User: The target is a U-box domain-containing protein from Mesangiospermae.

Target sequence: MVDEALAILAILASHHEGRAAIGQADTIPVLLEVIRTGSPRNRENAAAILWSLCTSNLEQLKIAKDFGAEEALKDLSETGTDRAKRKAGSILELLQQLEVKEDAVSLSSL

Starting binder: QRRRARELYEELLRLLDRIEAGDRDREGLRREFFEILDEFFEVLAEAISSPRIAEAFRRIRRAIRRYRRRRQ

Co-folded model of the target and the binder:
Amino acid sequence: MVDEALAILAILASHHEGRAAIGQADTIPVLLEVIRTGSPRNRENAAAILWSLCTSNLEQLKIAKDFGAEEALKDLSETGTDRAKRKAGSILELLQQLEVKEDAVSLSSL
Amino acid sequence: QRRRARELYEELLRLLDRIEAGDRDREGLRREFFEILDEFFEVLAEAISSPRIAEAFRRIRRAIRRYRRRRQ
């Protein structure tokens, strides 16, 4: 059942309206929990959903960072399926870029 | 349970296709989509034996309900 639920969420996230609905839902902490502890297939689907949310919305990427996405995705990038590893790598690159931007903003506010 | 969840999943896919195709009654389709999505996650939460995962789906369902209220 969880694998079916994540599969439908991944499909929803590939559509504009579905992605908007998921992005307004508080889904990122749940997705990260699945990435940490799920089956290989569930981790892959959760990473795909997270990728969809984070590539289209900076606020979603910040939420992911706040809930420890970097550590979870580093583990996934080493232990996941090939597709999960690719998604993890893509999100980690976004997190690196966000960290650089946040450091620049913080310094400018001094 | 699982049979019902599969039926709801298939209906959700049909509704998404119609919404993306630009059906005349997009607002009616969106309302129906979210009604079915709410039932889908309710059925899943009841069928899942892991308390942690079931609670995760209940959180998603609550968040979707908040999203729907904002669109009213």

Model: Every structure and every effect on binding discussed here is predicted by computation, not measured.

User: What do the binder edits F41A and F57L do together in the first round?

Model: They are expected to reduce affinity. In the starting binder, F41 in helix 2 rests on target L9, and F57 in helix 3 on target V2 and A5. With both rings gone, no reliable pose emerges. Lost hydrophobic bulk is a plausible cause, though neither edit can be singled out. The starting binder remains the parent sequence.

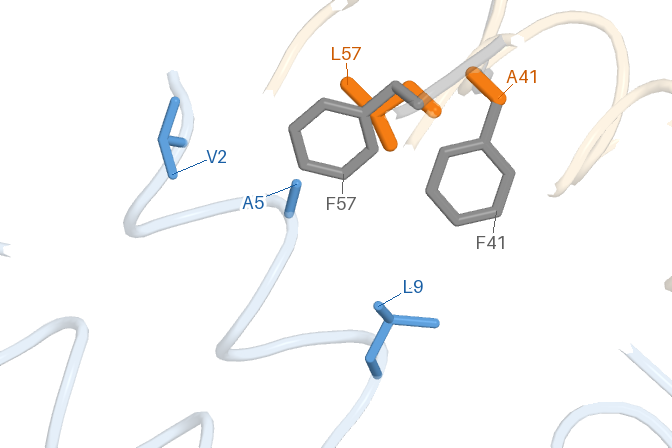
F41A and F57L, laid onto the earlier pose near target V2, A5 and L9, with old side chains gray, new ones orange and target residues blue. Dashes in these pictures mark polar contacts in a single prediction; the description keeps to bonds found in a majority of the models.

User: What about L37V, in helix 2?

Model: Affinity is expected to stay about the same. Leucine and the shorter valine both just graze target L12, so there may be little to lose. The edit is not kept.

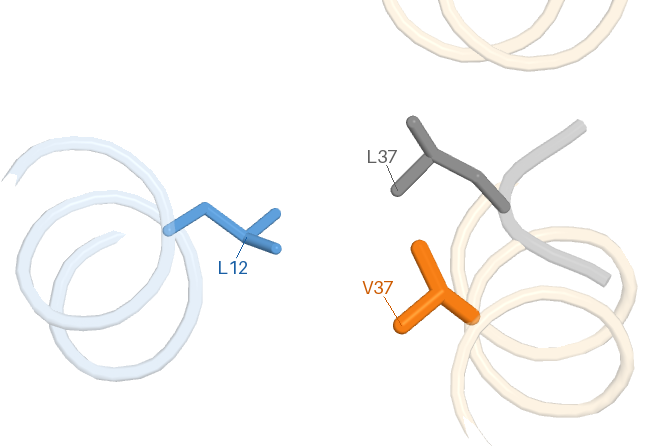
L37V beside target L12.

User: And L16H, in helix 1?

Model: This is expected to enhance affinity greatly. The leucine only brushes target H15, whereas the histidine settles against target I11. Its flat, partly polar ring may suit a spot between a hydrophobic side chain and a polar one. Elsewhere, binder R59 gains a hydrogen bond to the backbone of target A25, while binder E20 leaves target H15 and binder F33 leaves target L12. L16H enters the parent sequence.

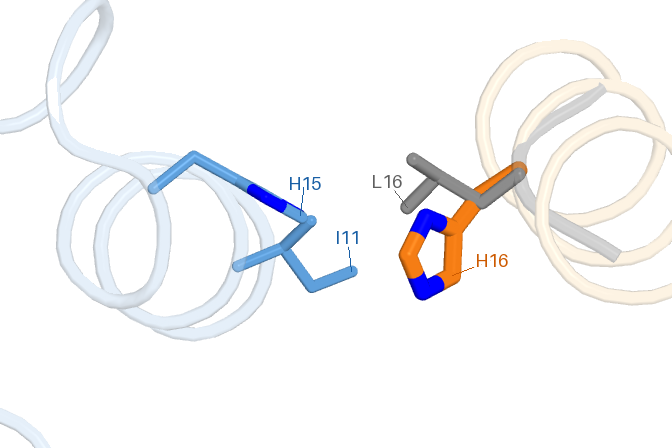
L16H near target I11 and H15, with the old binder laid onto the new pose.

User: How does I53F fare, in helix 3?

Model: It is expected to enhance affinity. The isoleucine in the parent sequence hardly reaches target V30 and E33, but phenylalanine lies against target V2, V30 and V34. The larger nonpolar ring seems to fill the space among these valines, although binder A56 loses touch with target V30. I53F is carried forward.

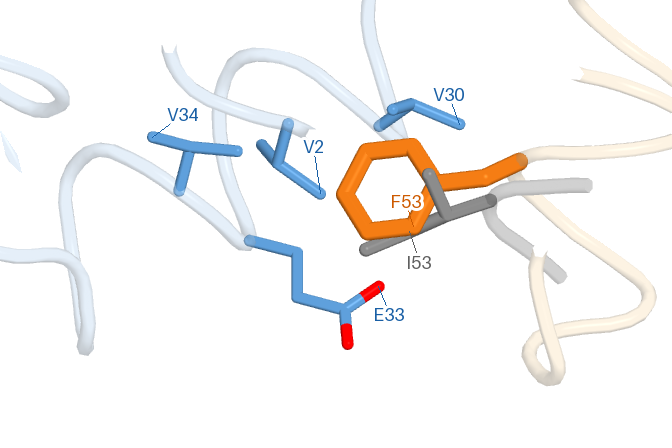
I53F with target V2, V30, E33 and V34.

User: What happens with Y9L, in helix 1?

Model: The edit is expected to reduce affinity sharply. Binder Y9 lies across target E4 and I8, and with leucine there the complex has no dependable pose. Tyrosine offers a broad ring and a polar tip, which probably suit this mixed surface better than a shorter, purely nonpolar chain. Y9 stays.

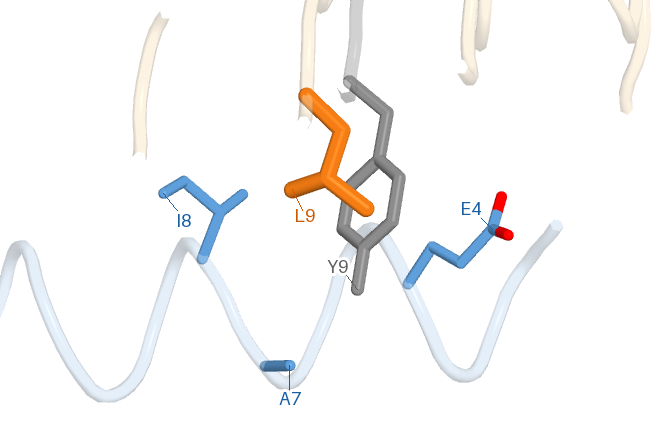
Y9L near target E4, A7 and I8.

User: Suppose R6K in helix 1 is combined with F41Y?

Model: Together they are expected to reduce affinity. Lysine preserves the arginine's salt bridge to target E4. Tyrosine trades the phenylalanine's contact with target L9 for one with target I8, and hydrogen bonds to the backbone of target A5. Binder R2 and A47 also let go of target M1. A hydroxyl may fit poorly in this nonpolar patch, but the lysine could contribute too. Neither edit is retained.

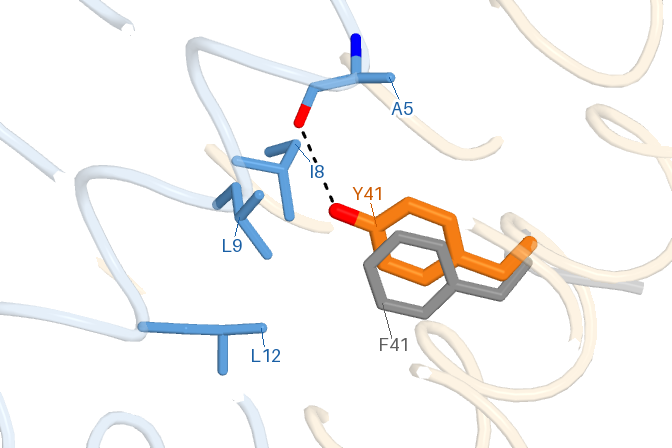
F41Y among target A5, I8, L9 and L12.

User: What does a round with H16Y and F41R give?

Model: The pair is expected to reduce affinity by a wide margin, and no trustworthy pose is found. The edits replace the histidine on target I11 with a larger ring and the phenylalanine on target L9 with a charged chain. Burying a charge is usually costly, but the two effects cannot be separated here. The parent sequence stands.

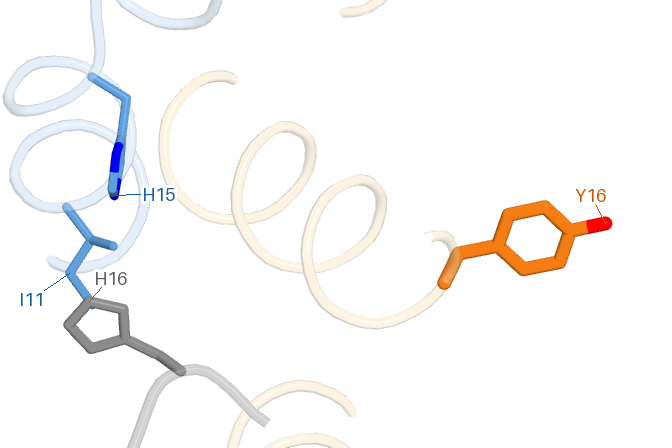
H16Y, laid onto the earlier pose near target I11 and H15.

User: And F41A on its own?

Model: Alone, it is expected to reduce affinity. Alanine makes no lasting contact with the target, and the salt bridge from binder R52 to target E33 disappears. Binder F57 moves onto target L9, but apparently cannot make up for the missing ring. This isolates a contribution from F41, which stays.

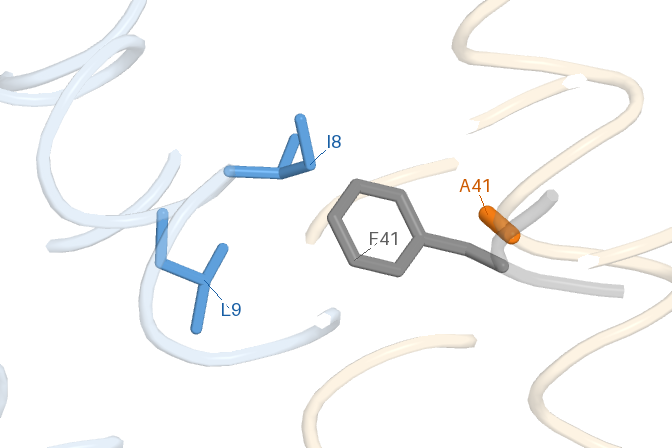
F41A near target I8 and L9.

User: What if H16L puts the leucine back?

Model: Going back is expected to reduce affinity. This time leucine also sits on target I11, and binder F33 regains target L12, so the contacts do not explain the drop. Histidine's shape or polarity may matter more than simply reaching I11. H16 is kept.

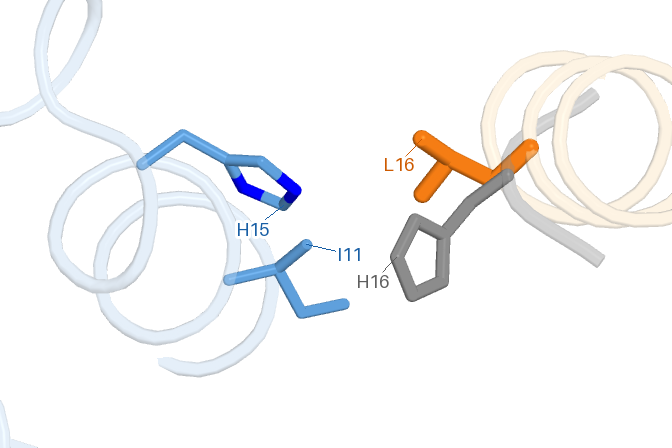
H16L with target I11 and H15.

User: How about F53N?

Model: Asparagine is expected to reduce affinity substantially. Where the ring spans target V2, V30 and V34, the small polar amide only skims V30. Together with the earlier isoleucine, this suggests that the site rewards both size and hydrophobicity. F53 remains.

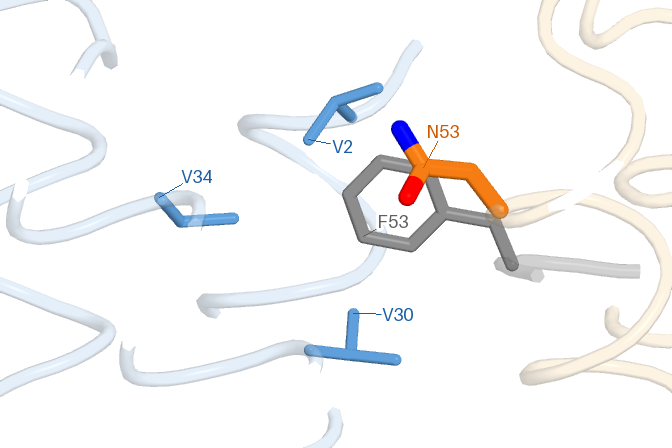
F53N with target V2, V30 and V34.

User: What does Y67V do, near the end of helix 3?

Model: That edit is expected to enhance affinity. Tyrosine leans on target E17, while valine keeps that contact and adds target A20 and A21. Binder R66 also gains a hydrogen bond to target Q24. Alanines make a shallow surface, against which a compact side chain may nestle more easily. Y67V joins the parent sequence.

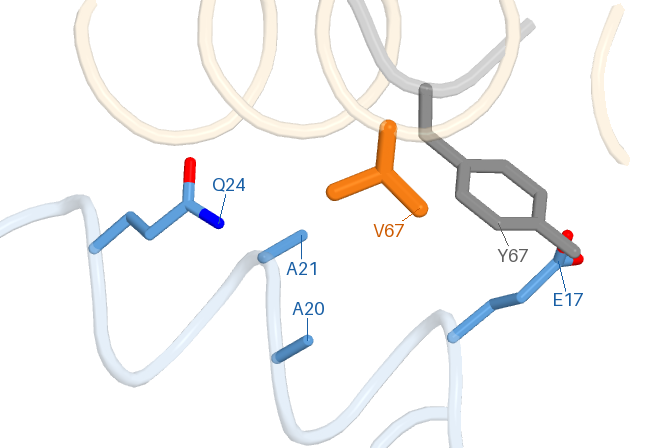
Y67V near target E17, A20, A21 and Q24.

User: And I64L, one helical turn earlier?

Model: It is expected to leave affinity essentially unchanged. Both side chains rest on target A21, and they share the same size and nonpolar character, so the branching seems to matter little. I64 is left in place.

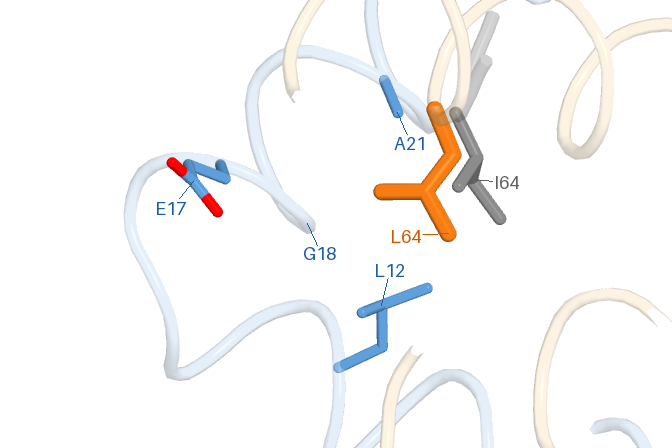
I64L near target L12, E17, G18 and A21.

User: What about reversing a charge in helix 2 with E32R?

Model: No real change in affinity is expected. Neither glutamate nor arginine holds a contact with the target, which probably explains the indifference. The edit is not adopted.

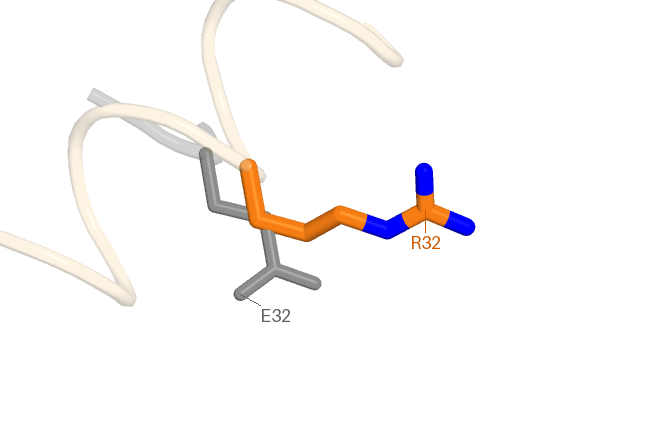
E32R, with no target residue close enough to be drawn.

User: How does a round with A56L and R66E, both in helix 3, turn out?

Model: The combination is expected to enhance affinity. Alanine scarcely meets target V30, whereas leucine reaches both T27 and V30 on the target, as binder I60 withdraws from target A25 and T27. Glutamate gives up the arginine's hydrogen bond to target Q24 and only grazes that residue. Better nonpolar filling by leucine is a reasonable guess, but neither edit is tested alone. Both go into the parent sequence.

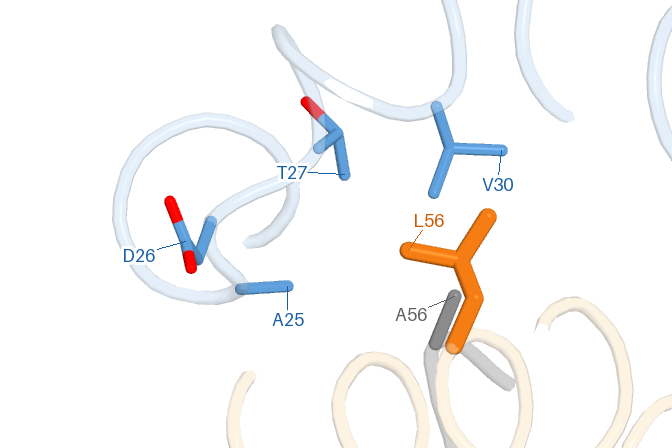
A56L near target A25, D26, T27 and V30.

User: What is the effect of R30K, in helix 2?

Model: Affinity is expected to hold roughly steady. Arginine forms a salt bridge with target E17, while lysine finds no stable partner on the target. The bridge may be worth little, as is common for ion pairs exposed to water. The parent sequence keeps R30.

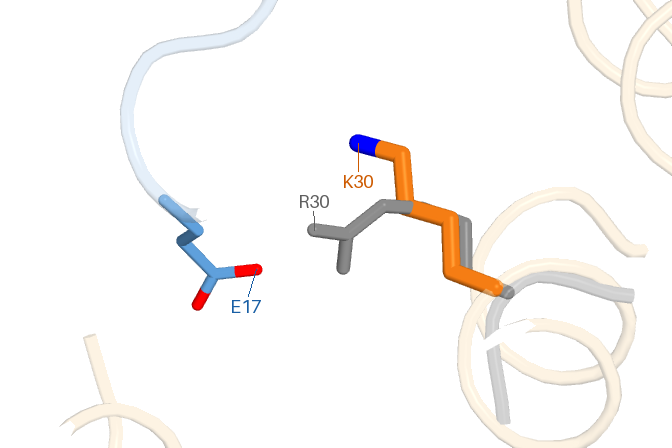
R30K near target E17.

User: And L12F, in the binder's helix 1?

Model: This one is expected to reduce affinity. Leucine rests on target I8, and phenylalanine touches target I11 as well, so the contacts alone do not account for the loss. The ring might crowd the area where binder H16 meets I11. The leucine stays.

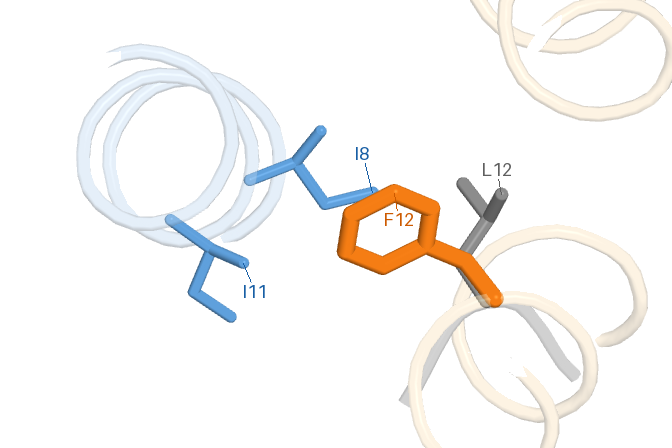
L12F with target I8 and I11.

User: Which design comes out best overall?

Model: The one carrying L16H, I53F, A56L, R66E and Y67V. It is expected to have much higher affinity than the starting binder, and its interface is predicted with confidence.

Final binder: QRRRARELYEELLRLHDRIEAGDRDREGLRREFFEILDEFFEVLAEAISSPRFAELFRRIRRAIREVRRRRQ

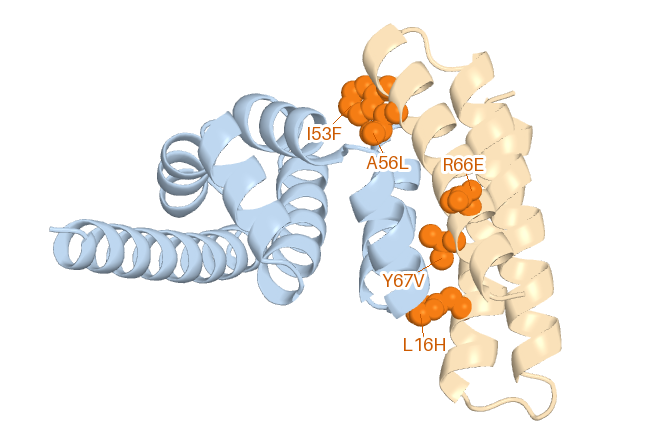
The whole final complex, with the target pale blue, the binder pale orange and side chains that differ from the start as orange spheres.

User: What does this target want from a binder?

Model: The predictions favor a largely nonpolar face with side chains sized to each site. Along the target's first helix, they favor binder Y9 over target E4 and I8, a leucine at binder position 12 on target I8, binder H16 on target I11 and binder F41 on target L9. Binder F40, L44 and F57 also cover this helix, though none is tested individually.

Around target V2, V30 and V34, the preference is for a large hydrophobic ring at binder position 53, with binder L56 alongside, supported only in combination with R66E. Over target A20 and A21, a compact valine is favored at binder position 67, and either isoleucine or leucine serves at 64. Salt bridges to target E4, E17 and E33 line the edges, although the one from binder R30 appears dispensable.

The predictions argue against leucine at binder positions 9 and 16, alanine at 41, a small polar residue at 53 and phenylalanine at 12. Tyrosine or arginine at 41, and tyrosine at 16, also look unpromising, though each appears only alongside another edit.